The target is an HTH arsR-type domain-containing protein from Micrococcaceae.

Target sequence: MAIGLMGNRARVDILRRLSMLGPSTIGRLQAAVDISRPSLNRHLDFLAEAGLVQTDPPAGMRHGKDVVYMVQSSRVRELTQEYISYVEGL

Starting nanobody, numbered sequentially along the chain: QVQLVETGGGLVQAGGSLRLSCAASGNISRIEWMGWFRQAPGKQRELVAAITSGGSINYADSVKGRFTISRDNTKGSVYLQMNSLKPEDTAVYYCAANIYTSSGYPEIYWGRGTQVTVSS

All structures and binding changes described here are computational predictions, not experimental observations.

## Step 1: Y105→H

The binder's Y105, in CDR3, packs against target helix residue S74. With histidine in its place, predicted affinity increases, and the variant becomes the working design. H105 only grazes S74, so the contacts do not explain the gain.

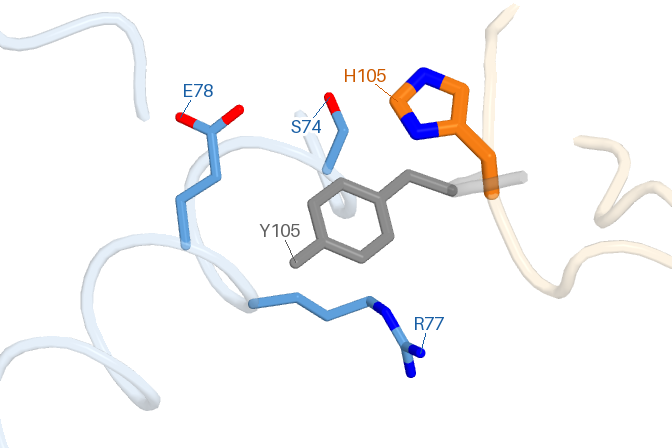
Y105→H near target S74, R77 and E78, with the old side chain gray, the new one orange and target residues blue. Each close-up shows one of several predicted models, with close polar atoms joined by dashes; some don't hold up in repeat predictions, and the text doesn't count them.

## Step 2: N58→E

In CDR2, N58 hydrogen-bonds to the backbone of target P23 and rests against target R28. The glutamate variant underperforms the working design in silico and is dropped. E58 forms a salt bridge with R28 but loses the backbone bond. Unlike an amide, a carboxylate cannot donate a hydrogen bond, and the new charge pair apparently does not compensate.

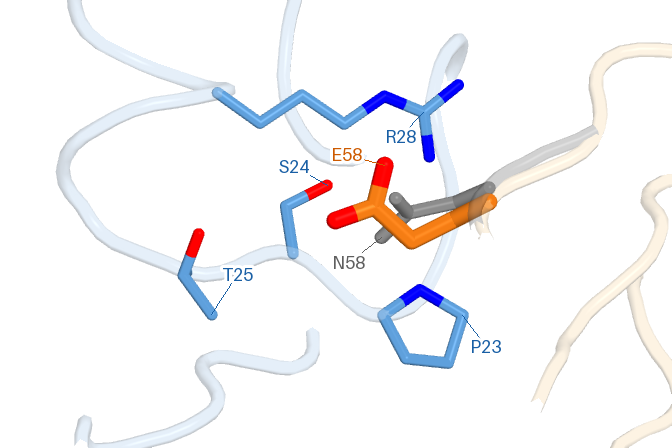
N58→E with target P23, S24, T25 and R28.

## Step 3: P106→S

P106 in CDR3 lies against target S73, S74 and R77. The serine variant is predicted to bind more tightly and is carried forward. S106 hydrogen-bonds to target S74 through both backbone and side chain. Proline lacks a backbone NH, so replacing it may free the main chain to pair with the helix. Binder Y100 and I108 also gain packing on target S73 and Q54, respectively, while binder F37 loses target D56 and binder S56 loses its bond to target R28.

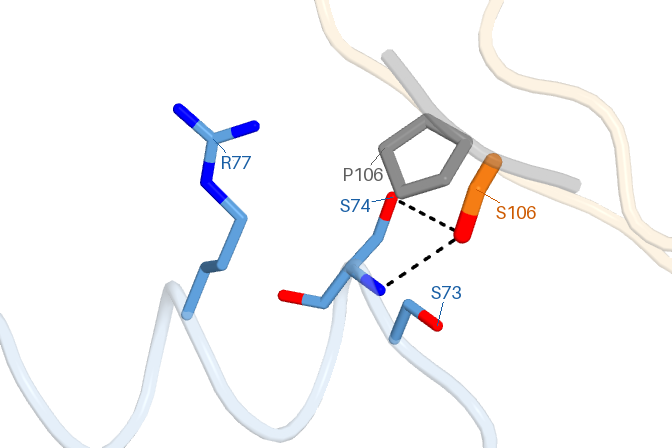
P106→S with target S73, S74 and R77.

## Step 4: N98→L

N98, also in CDR3, forms a hydrogen bond with target S73. Predicted binding is far weaker with leucine, which is rejected. The model cannot place this variant on the target with confidence. A bulky, branched hydrophobic group may fit poorly beside the polar serine.

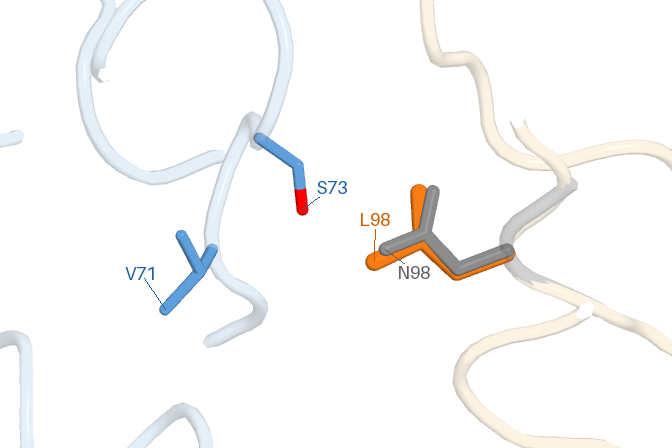
N98→L near target V71 and S73, with the variant laid onto the earlier design's pose.

## Step 5: Y59→S and Y100→L

Y59 in CDR2 has no consistent target contact, whereas Y100 in CDR3 packs against target S73 and R77. The double mutant is less likely to bind, by the model, and is set aside. L100 retains only R77, and binder S106 trades side-chain bonding to target S74 for packing, although binder E32 gains a salt bridge with R77. Since S59 also makes no lasting contact, losing the ring at 100 is the likelier cause, but the mutations are not separated.

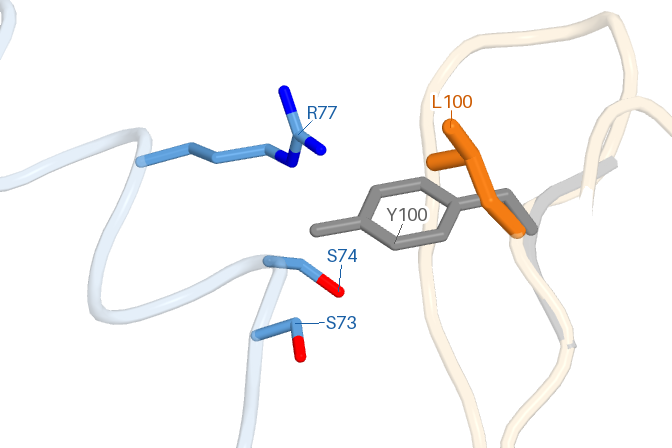
Y100→L with target S73, S74 and R77.

## Step 6: W33→I

The CDR1 residue W33 covers target P23 and M70. With isoleucine, predicted affinity decreases sharply, so tryptophan stays. No reliable binding orientation emerges. The broad indole probably spans this nonpolar patch in a way that a smaller aliphatic side chain cannot.

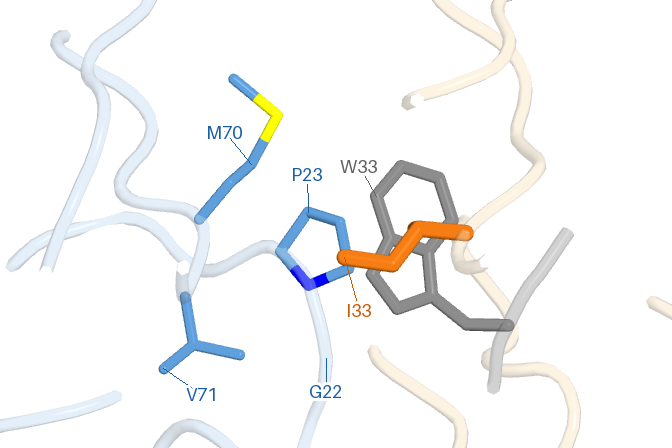
W33→I with target G22, P23, M70 and V71.

## Step 7: Y59→V

Binder Y59, which makes no persistent contact with the target, now changes alone. Predicted binding is essentially unchanged, and the working design keeps tyrosine. V59 likewise does not engage the target. This tolerance fits the suspicion that Y100→L caused the loss in step 5, although valine is not serine.

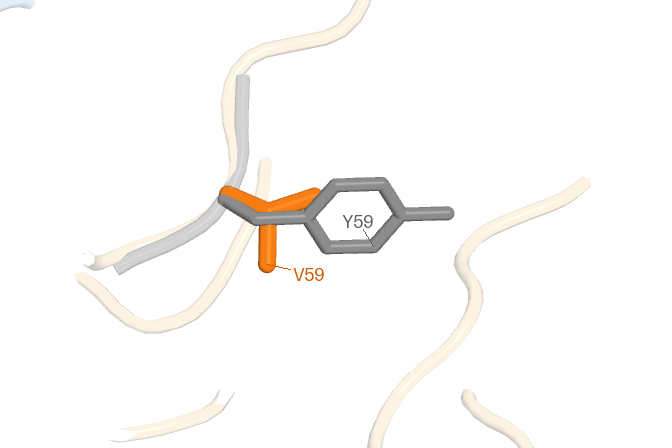
Y59→V, with no target residue close enough to be drawn.

## Step 8: S56→Y and N98→S

S56 in CDR2 only brushes target M20, L21 and R28, while N98 in CDR3 bonds to target S73. The pair outperforms the working design in silico, and both mutations are kept. Y56 packs against L21, and S98 has no stable target contact. Added hydrophobic contact or reduced crowding could each help, and neither mutation can be credited alone. The bond from position 98 appears dispensable, which points to leucine's bulk or greasiness as the problem in step 4.

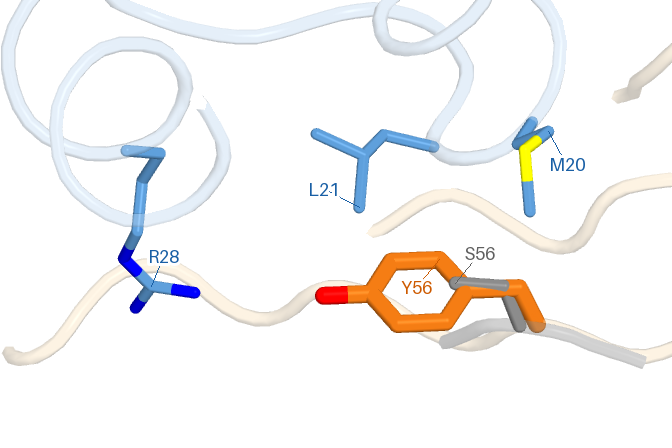
S56→Y with target M20, L21 and R28.

## Step 9: R30→F

R30 in CDR1 sits near target R77, another positive charge. The phenylalanine variant performs about equally in silico and is not adopted. F30 removes the like-charge pairing but finds no regular partner, suggesting that any repulsion here costs little.

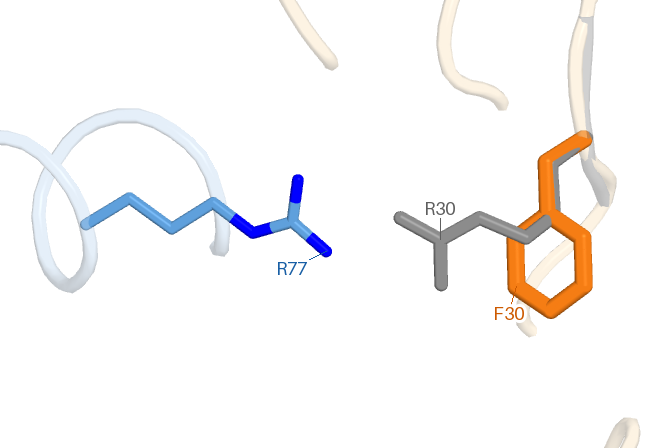
R30→F with target R77.

## Step 10: I108→R

I108 in CDR3 rests on the target strand residues Q54 and M70. The arginine variant is predicted to bind more weakly and is discarded. The nanobody adopts a different pose, in which R108 hydrogen-bonds to target S24 and the backbone of L21 and P23, and presses against the like-charged R28. A long, charged side chain probably does not suit the site beside M70.

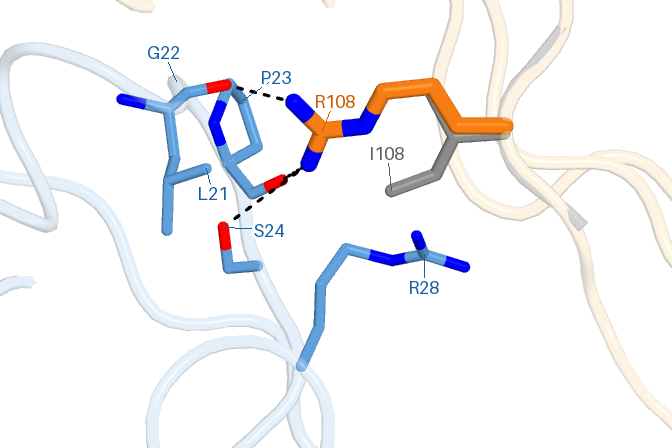
I108→R with target L21, G22, P23, S24 and R28, with the old binder laid onto the new pose.

## Step 11: E32→Y

In CDR1, E32 hydrogen-bonds to target S73. Tyrosine makes the design much less likely to bind, by the model, and glutamate is retained. Y32 merely packs against S73, and binder Y100 loses both its packing on S73 and its hydrogen bond to target R77. The added ring may disturb its CDR3 neighbor as well as removing a polar anchor.

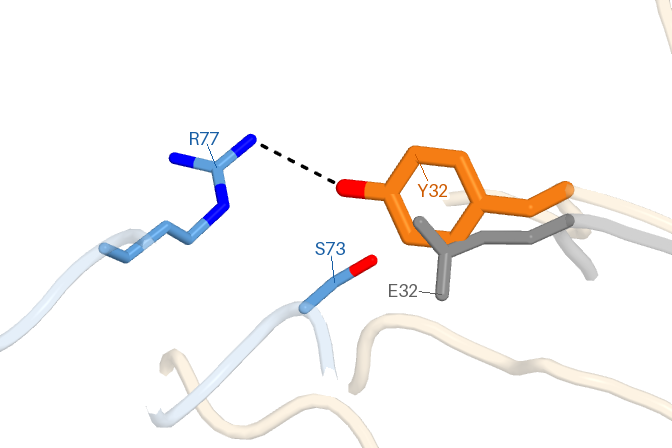
E32→Y with target S73 and R77.

## Step 12: S106→A

Binder S106 bonds to target S74 through its backbone and hydroxyl. Predicted affinity holds about level with alanine, and serine remains in the working design. A106 preserves only the backbone bond. The gain in step 3 therefore probably reflects the removal of proline more than the addition of a hydroxyl.

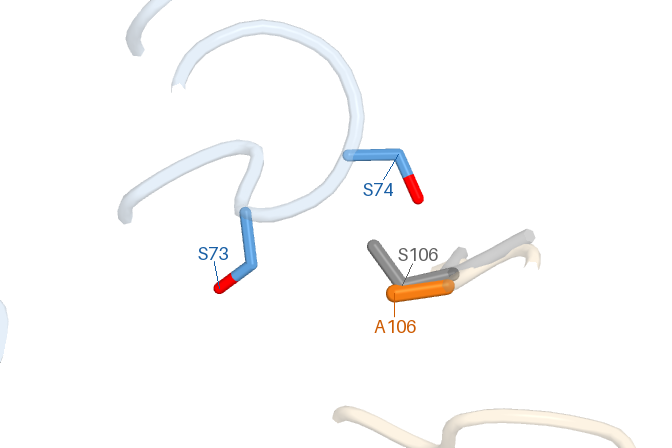
S106→A with target S73 and S74.

## Step 13: N58→I

In the working design, binder N58 hydrogen-bonds to target R28 and the P23 backbone. The isoleucine variant underperforms by a wide margin in silico and is dropped. I58 leans on R28 but can form neither bond. Both replacements tried here lose the P23 bond, suggesting that the site needs an amide's ability to donate as well as accept.

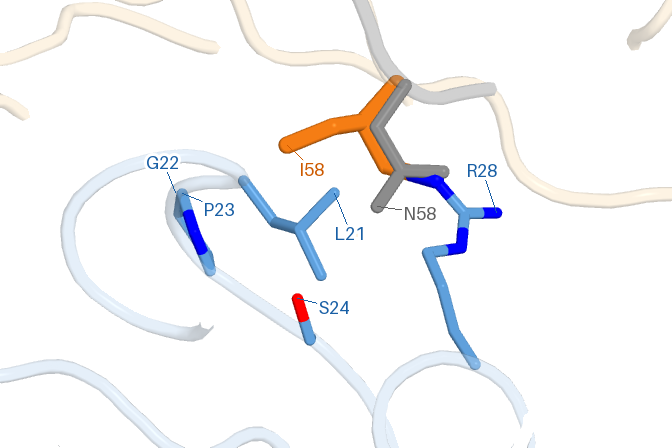
N58→I with target L21, G22, P23, S24 and R28.

## Step 14: Y56→N

Binder Y56 lies against target L21, at the end of a helix. The asparagine variant is about as likely to bind, by the model, and tyrosine stays. N56 makes only glancing contact with target M20 and L21. The aromatic packing thus seems to add little, hinting that N98→S contributed in step 8.

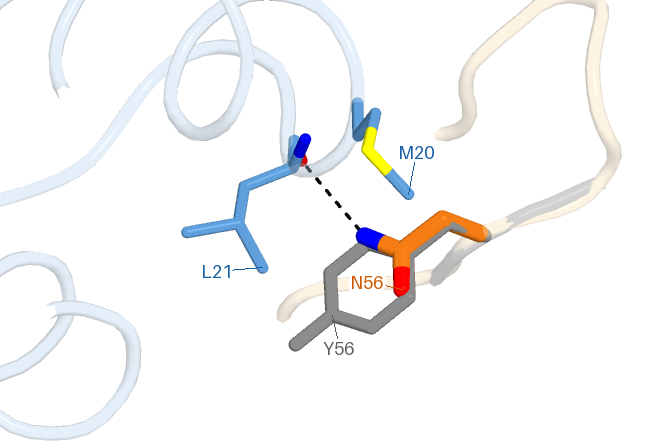
Y56→N with target M20 and L21.

## Step 15: Y56→H

Histidine now replaces the same CDR2 tyrosine that contacts target L21. Predicted binding is again similar, leaving the working design unchanged. H56 still packs against L21. With tyrosine, asparagine and histidine performing alike, this position appears permissive.

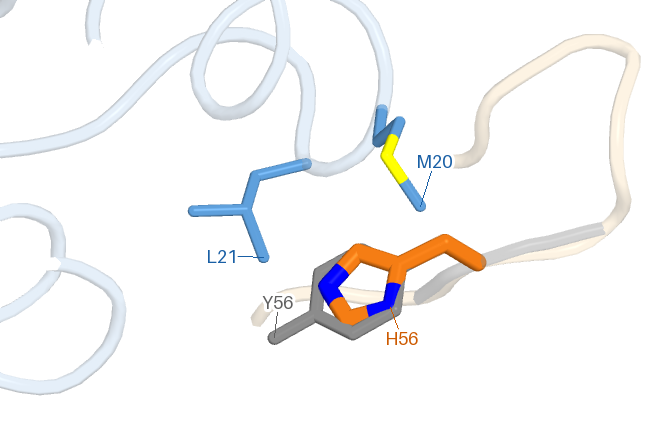
Y56→H with target M20 and L21.

## Step 16: E32→Q and Y100→K

Binder E32 bonds to target S73, while binder Y100 packs along target S73, S74 and R77 and hydrogen-bonds to R77. Predicted binding is much weaker for the double mutant, which is rejected. The pose changes: K100 forms a salt bridge with target D66, and Q32 skims target T25, D66 and V68. Removing a negative charge and adding a positive one near R77 plausibly disfavors the original orientation, but the individual effects are unresolved.

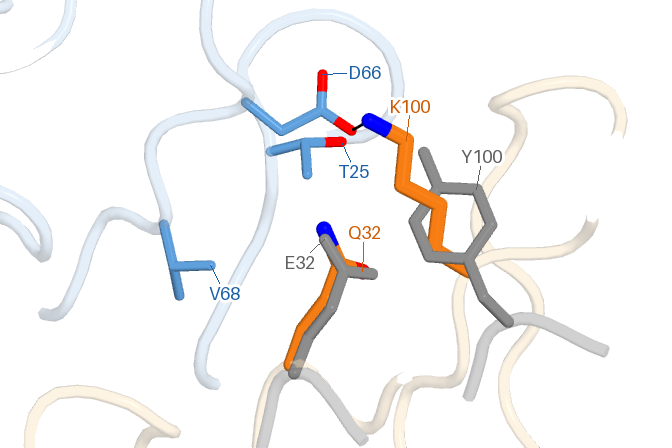
E32→Q and Y100→K with target T25, D66 and V68, with the old binder laid onto the new pose.

## Final design and target preferences

The best design is that of step 8, carrying S56→Y, N98→S, Y105→H and P106→S. It is predicted to bind far more tightly than the starting nanobody, with a confidently modelled interface.

Final sequence: QVQLVETGGGLVQAGGSLRLSCAASGNISRIEWMGWFRQAPGKQRELVAAITSGGYINYADSVKGRFTISRDNTKGSVYLQMNSLKPEDTAVYYCAASIYTSSGHSEIYWGRGTQVTVSS

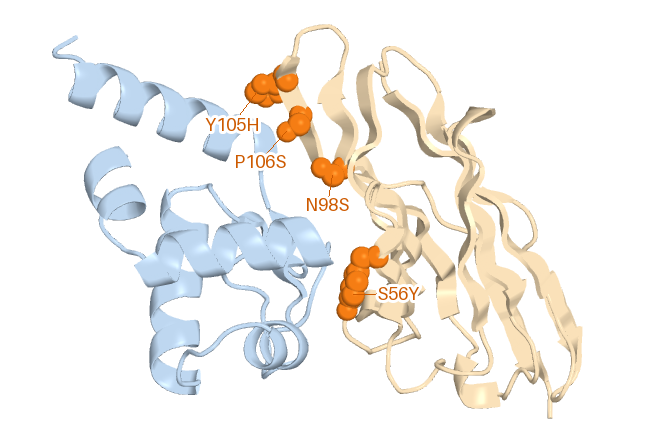
The final complex, with the target pale blue, the binder pale orange and the side chains that differ from the start as orange spheres.

The predictions favor nonpolar coverage of target P23 and M70, with a large aromatic at binder position 33 and a hydrophobic residue at 108. At binder position 58 they favor asparagine, which bonds to both target R28 and the P23 backbone. Along the target helix bearing S73, S74 and R77, they favor binder E32, probably the ring of Y100, and a small residue at 106 whose backbone can hydrogen-bond. Histidine is preferred to tyrosine at 105, and serine is compatible with 98. Binder positions 30, 56 and 59 tolerate some variation. Framework contacts, including binder R45 with target D56 and binder F37 with target V68, are present but untested.

The predictions argue against shrinking binder W33, replacing the amide at 58, or introducing leucine at 98, tyrosine at 32, proline at 106 or arginine at 108. New salt bridges appear only in variants with weaker predicted binding, so a charge pair is no reason to give up established hydrogen bonds and packing.